An arginine juts from a loop of the target, beside a tyrosine, and two of the binder's helices close around it. The target is a 3D (Asp-Asp-Asp) domain-containing protein from Flavobacteriales, possibly just one domain of it, and the binder is a 66-residue minibinder.

Target: MRLISILLVLFLIACAEEPTPNMKCIMVRASAYNSVPYQTRPGSSGTITAWGDTLVDSIPSIAVSRDLIDSGLTYGTMVKIYGYREKFVVNDKMNRRYRNKIDIHFGKDIRAARKFGIKKGVEICWEVPDSTFRKTLEE

Starting binder: SYLDDAFDIFEDLMENYPEYSPEADELFEQAIALAEQAIAEGDPDAQDIYNEILYRKYLYDPDANQ

The predicted pose of the binder on its target:
């Protein structure tokens, strides 16, 4: 019967080794921001991000400092933030003076943004491609 | 530069002054004044930093909505 075959296939799949986890986790500073026109910072013009996305209140998203973009938090990256069930999409970037920081989009909920405040040590994790940098020195 | 000084004060506020105080409010005003000087000098980043300082001050002040 196929029951044994199904179990063997599932068992083999479960035993397939993942050579390394593709997740990177770091501790960052975190703040909150709103998509209100008067106060559109660090987001750009309130409804349009630095990469041209429209901010949508129901879509979990973050802006990132430029050093984090270099670390792999590029446009469209899905990020786990400790303490949140949903993933956040990277769709904005912060002013070039910020380092090691994210800004979490709270839509128009100013009270929630004020309650979040500033947090110095927030763990974030995201999947990193197997980017191993090129092997420049085979010779 | 005026903008570097404004940003240094602003970052100190964000890191070390998590709650409203008269001291923090005065530091906000100092950072705002320095950012305004940077705007007057034509620093290309000054408008963005100035707007961020104002926005954070607005969130910091619990009575800003009134």
């Amino acid at each position: 019967m196929r029951l044994i075959s199904i179990l063997l296939v599932l068992f083999l799949i479960a035993c397939a080794e993942e050579p390394t986890p593709n997740m990177k986790c770091i501790m960052v500073r975190a703040s909150a921001y709103n998509s209100v026109p008067y106060q559109t910072r660090p987001g750009s013009s309130g409804t349009i991000t630095a990469w041209g996305d429209t901010l949508v209140d129901s879509i979990p998203s973050i802006a990132v400092s430029r050093d984090l973009i270099d670390s792999g938090l590029t446009y469209g990256t899905m990020v786990k933030i400790y303490g949140y069930r949903e993933k956040f999409v990277v769709n904005d970037k912060m002013n070039r003076r910020y380092r090691n920081k994210i800004d979490i989009h709270f839509g128009k909920d100013i009270r929630a943004a004020r309650k979040f405040g500033i947090k110095k040590g927030v763990e974030i994790c995201w999947e990193v491609p197997d980017s191993t940098f090129r092997k420049t020195l085979e010779e | 530069s005026y903008l570097d000084d404004a940003f240094d004060i602003f970052e100190d506020l964000m890191e070390n002054y998590p709650e409203y105080s008269p001291e923090a409010d005065e530091l906000f005003e100092q950072a705002i004044a320095l950012a305004e000087q940077a705007i007057a000098e034509g620093d290309p980043d000054a408008q963005d930093i100035y707007n961020e300082i104002l926005y954070r001050k607005y969130l910091y002040d619990p009575d800003a909505n009134q």

Every structure here is computed, and every effect on binding is a judgment from a modelled interface, never a measurement. Each round makes swaps in the incumbent, the best binder so far.

## Round 1: F7N

On the binder's first helix, Phe7 lies against that arginine and tyrosine, the target's Arg97 and Tyr98. The F7N variant is predicted to bind less strongly than the incumbent. No reliable pose emerges; a small amide probably cannot cover the surface the ring does.

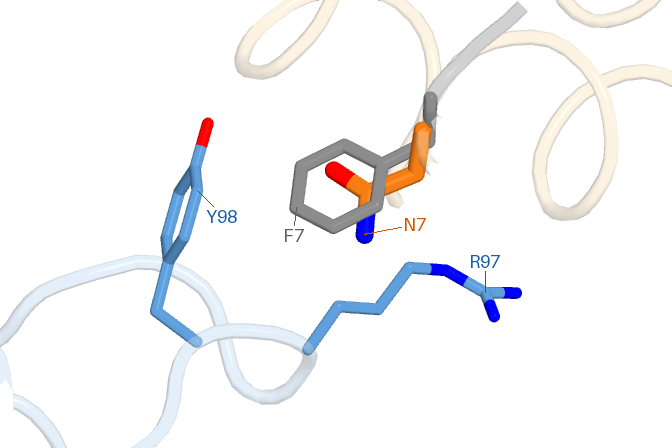
F7N beside target Arg97 and Tyr98, with the old side chain gray, the new one orange and target residues blue. Here and below, any dashes link polar atoms that lie close in one sampled model; a bond that most other predictions lack is treated as absent in the text.

## Round 2: F7L and M14H

F7L replaces the same ring, while M14H replaces a first-helix methionine resting on target Ile118. Together they loosen the predicted hold. The pose is again uncertain. Either the missing ring or a polar histidine facing isoleucine could be responsible.

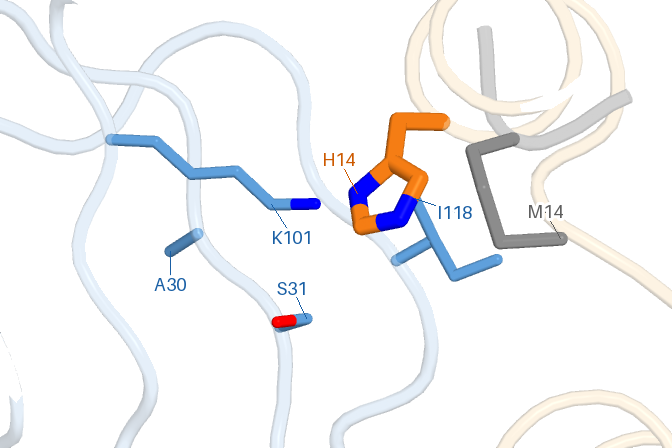
M14H near target Ala30, Ser31, Lys101 and Ile118.

## Round 3: D43S and E52R

Binder Asp43, in a loop, grazes target Arg97, and Glu52, on the third helix, leans on Tyr98. With D43S and E52R in place, predicted binding is weaker. The model finds no dependable pose, perhaps because a more positive binder suits this arginine-rich surface poorly.

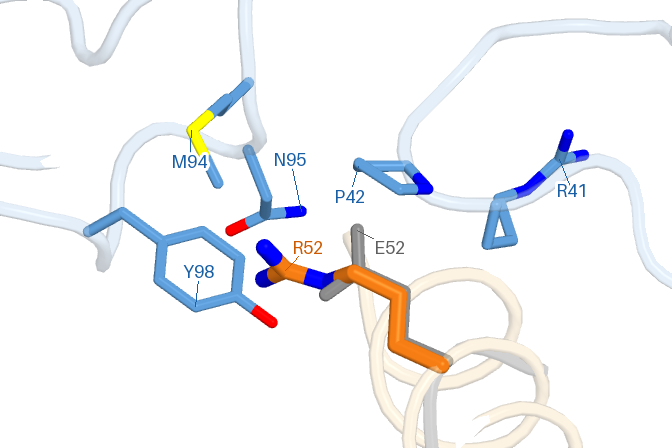
E52R, overlaid on the earlier pose, near target Arg41, Asn95 and Tyr98.

## Round 4: D45E and Y55Q

On the third helix, Asp45 forms a salt bridge with target Arg96, while Tyr55 contacts Tyr33, Gln39 and Arg41 and hydrogen-bonds to Asn34. Taking on D45E and Y55Q brings a predicted improvement, and both carry forward. Glu45, presumably through its longer reach, pairs with Arg97 as well as Arg96. Gln55 keeps the Tyr33 contact and the bond to Asn34's backbone with less bulk. Their contributions cannot be separated.

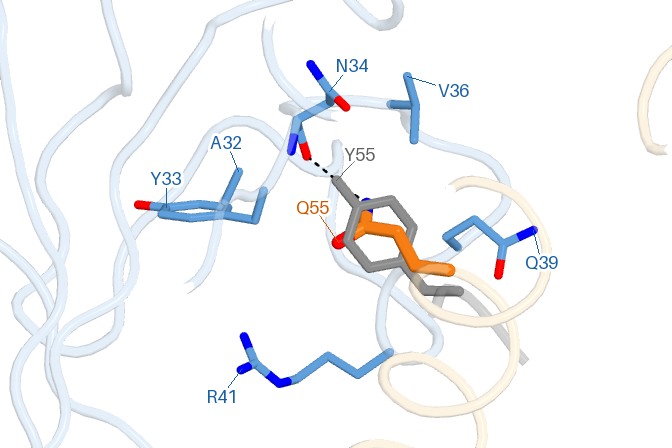
Y55Q among target Tyr33, Asn34, Gln39 and Arg41.

## Round 5: M14I

M14I alone changes the residue resting on target Ile118. The variant is predicted to bind far less strongly, and has no trustworthy pose. Hydrophobicity is apparently not enough: isoleucine branches next to the backbone, which may fit this spot or the helix badly.

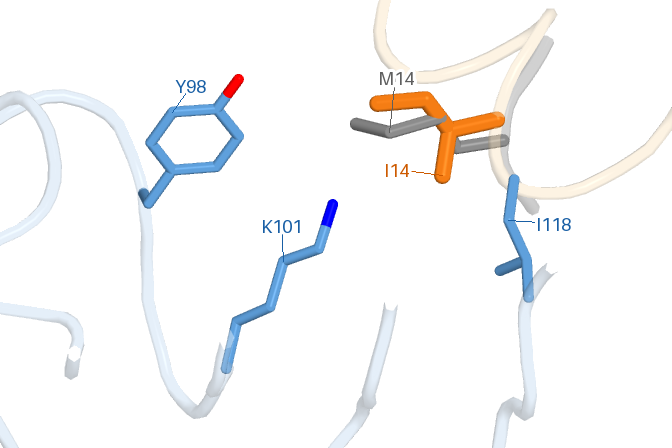
M14I near target Tyr98, Lys101 and Ile118.

## Round 6: M14E and I49T

M14E alters that Ile118 contact again, and I49T replaces a third-helix residue lying against target Asn95. The pair leaves the modelled hold looser. Glu14 forms salt bridges with Arg29 and Lys101, and Thr49 hydrogen-bonds to Asn95, but binder Glu11 and Glu15 lose Arg29. The new acid may merely displace its neighbours while sacrificing nonpolar contact.

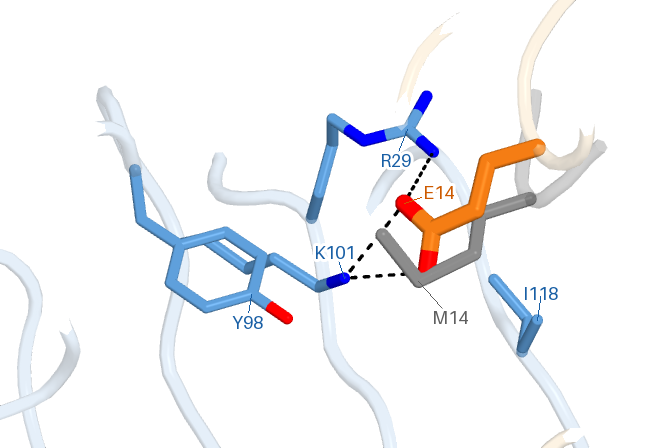
M14E near target Arg29, Tyr98, Lys101 and Ile118.

## Round 7: L3F

Leu3, early in the first helix, touches target Arg97. With L3F, predicted binding is stronger, and this becomes the incumbent. Phe3 spreads across Asn95, Arg96 and Arg97, and binder Asp8 gains a salt bridge to Arg97. Broader coverage of the loop plausibly outweighs the losses, which include Glu11's bridge to Arg29 and Glu45's to Arg97.

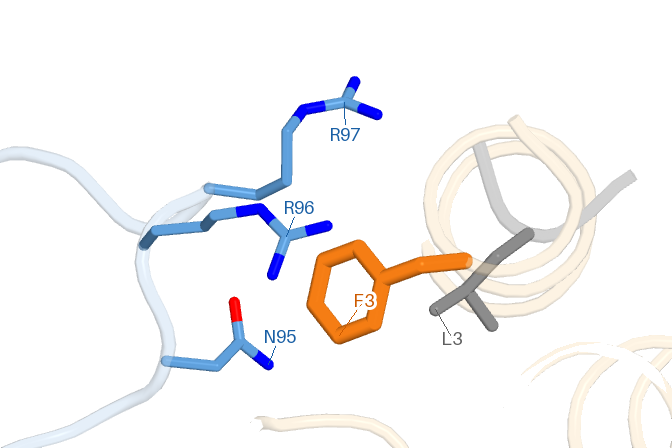
L3F against target Asn95, Arg96 and Arg97.

## Round 8: E52D

Binder Glu52 now hydrogen-bonds to target Asn95 and Tyr98 and rests on the latter, but lies near the like-charged Asp103. Adopting E52D makes essentially no predicted difference, so Glu52 stays. The shorter acid keeps only the Tyr98 bond; escaping Asp103 may offset what it loses.

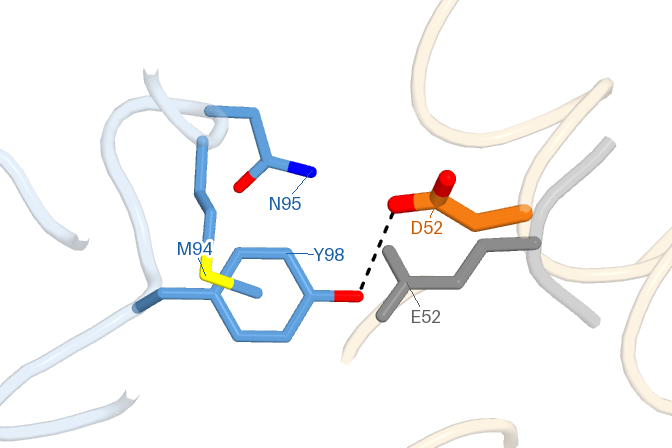
E52D near target Met94, Asn95 and Tyr98.

## Round 9: F10V and L13I

In the first helix, Phe10 only brushes target Tyr98, and Leu13 has no lasting target contact. The F10V and L13I variant is predicted to bind more strongly, and both swaps are kept. Neither new residue steadily touches the target, yet binder Glu11 gains salt bridges to Arg29 and Lys101, and Arg56 hydrogen-bonds to Tyr98. The effect is probably indirect, through how the helices settle.

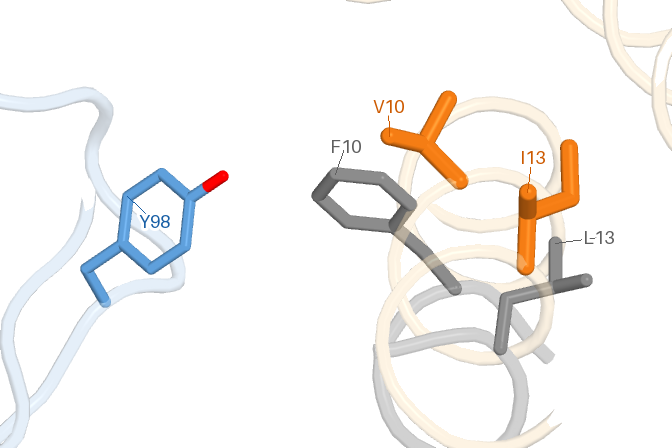
F10V and L13I, with target Tyr98.

## Round 10: P22D and Q55Y

Pro22, on the second helix, makes no regular target contact, while Gln55 now rests on target Tyr38. P22D with Q55Y loosens the computed hold. Asp22 also stays clear of the target. The restored tyrosine touches Tyr33, Asn34, Val36 and Tyr38 and hydrogen-bonds to Asn34, while binder Arg56 trades its Tyr98 bond for one to Ala32's backbone. These contacts do not readily explain the decline.

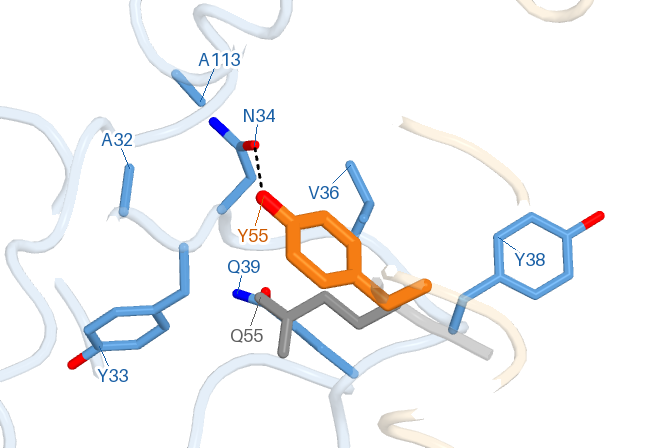
Q55Y among target Tyr33, Asn34, Val36 and Tyr38.

## Round 11: Q47H

Gln47, on the third helix, lies against target Arg41. With Q47H, predicted binding is about the same, and the incumbent stands. His47 makes no persistent contact, suggesting that this one contributes little.

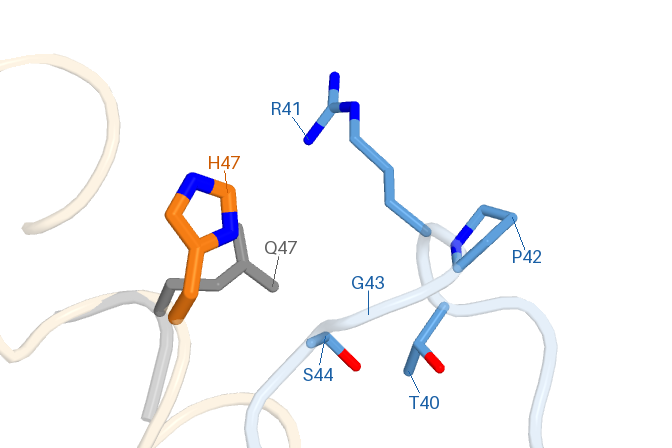
Q47H near target Thr40, Arg41 and Pro42.

## Round 12: I49N and A64D

Binder Ile49 now just grazes target Asn95, as Ala64, in the tail, does Arg114. Taking on I49N and A64D causes a large predicted loss. Asn49 hydrogen-bonds to Asn95 and Asp64 pairs with Arg114, but binder Phe3 leaves the Asn95 to Arg97 stretch. The polar gains seem not to repay that lost packing.

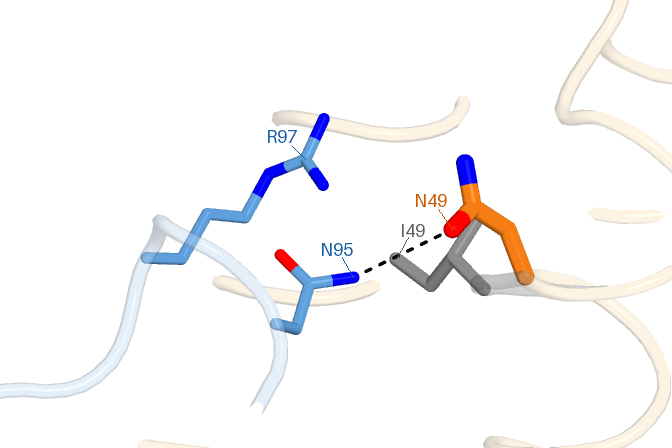
I49N near target Asn95 and Arg97.

## Round 13: F3S and Q55F

Binder Phe3 covers target Asn95 to Arg97, and Gln55 rests on Tyr38. The F3S and Q55F variant is predicted to bind much less strongly. The pose shifts: Ser3 scarcely reaches Arg97, Phe55 meets Tyr33, Gln39 and Arg41, and binder Asp8 and Asp43 lose salt bridges to the loop arginines. Both the tiny serine and a ring with no hydrogen-bonding group are suspects.

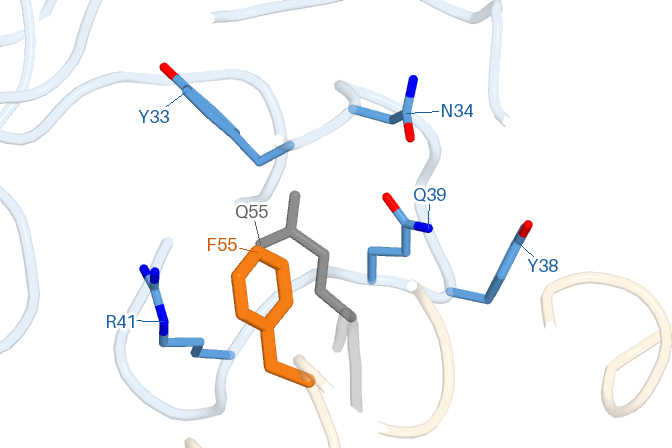
Q55F near target Tyr33, Tyr38, Gln39 and Arg41.

## Round 14: E52L and Y58R

On the third helix, Glu52 hydrogen-bonds to target Asn95 and Tyr98, while Tyr58 lies on Val36 and Ile110. E52L with Y58R leaves the predicted hold far looser, with no credible pose. Each looks mismatched: leucine cannot make those bonds, and arginine brings charge to a nonpolar patch.

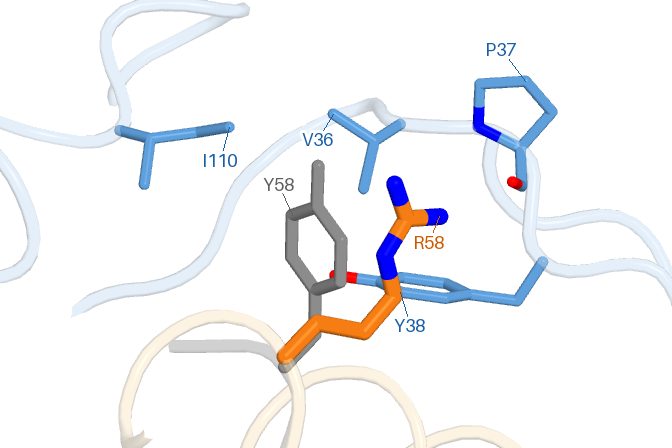
Y58R, overlaid on the earlier pose, near target Val36, Pro37, Tyr38 and Ile110.

## Round 15: F3L and M14L

F3L replaces the ring covering target Asn95 to Arg97, and M14L the methionine on Ile118. With both, predicted binding is stronger, and they carry forward. Leu3 hardly touches Arg97, but Leu14 contacts Lys101 and Ile118, and binder Glu15 regains Arg29 and Lys120. Since Phe3 helped earlier, Leu14 is the likelier contributor, though it is not tested alone.

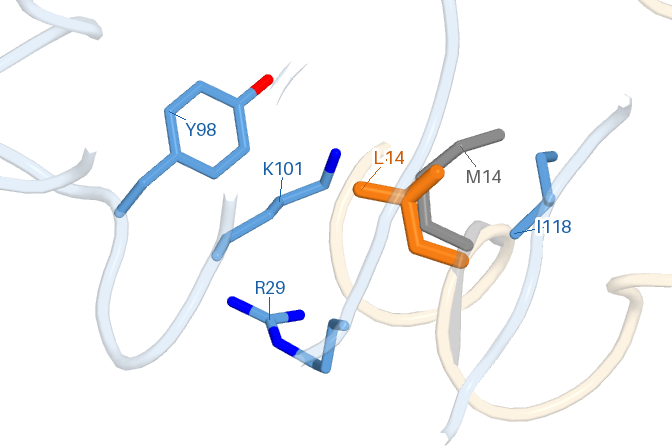
M14L near target Arg29, Tyr98, Lys101 and Ile118, with the old binder overlaid on the new pose.

## Round 16: E15L

Binder Glu15 forms a salt bridge with target Arg29 and a backbone hydrogen bond to Lys120. Adopting E15L brings a large predicted loss. Leu15 only skims both, and binder Leu14 loses Lys101. The acid probably anchors this end of the first helix.

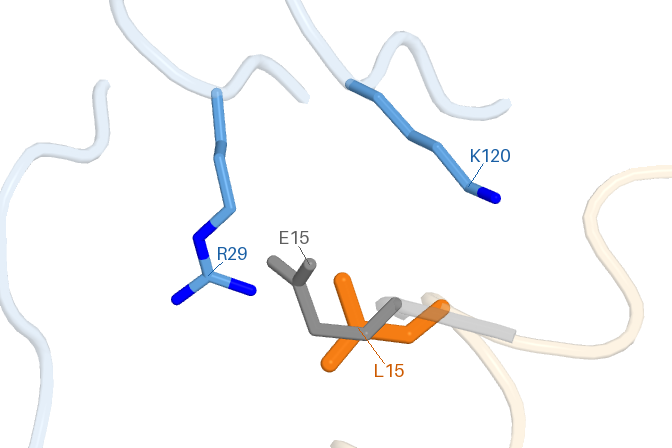
E15L near target Arg29 and Lys120.

## What the target wants

The best design comes from round 15 and carries F10V, L13I, M14L, D45E and Y55Q relative to the start. Its modelled interface is confident, and its predicted binding far better.

Final binder: SYLDDAFDIVEDILENYPEYSPEADELFEQAIALAEQAIAEGDPEAQDIYNEILQRKYLYDPDANQ

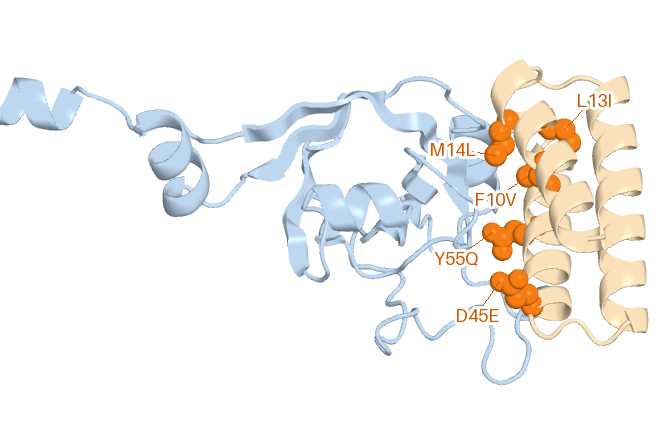
The final complex, with the target pale blue, the binder pale orange and side chains changed from the start as orange spheres.

The predictions favor binder acids facing the target's arginines: Asp4 at Arg97, Glu45 at Arg96 and Arg97, and Glu11 and especially Glu15 at Arg29. They also favor nonpolar packing, with Phe7 on Arg97 and Tyr98, Leu14 on Lys101 and Ile118, Ile49 on Asn95, and Tyr58 on Tyr38, Ile110 and Arg114. Binder position 52 accepts either acid for bonding to Tyr98, and glutamine appears to suit 55, bonding to Asn34 and Gln39. Phenylalanine at 3 helps in one setting but is dispensable.

The predictions argue most directly against asparagine at binder position 7, isoleucine at 14 and leucine at 15. Paired swaps cast less certain doubt on polar residues at 14 and 49, rings at 55, non-acids at 52 and arginine at 58. On this target, a new salt bridge or hydrogen bond does not guarantee better predicted binding when it costs existing contacts.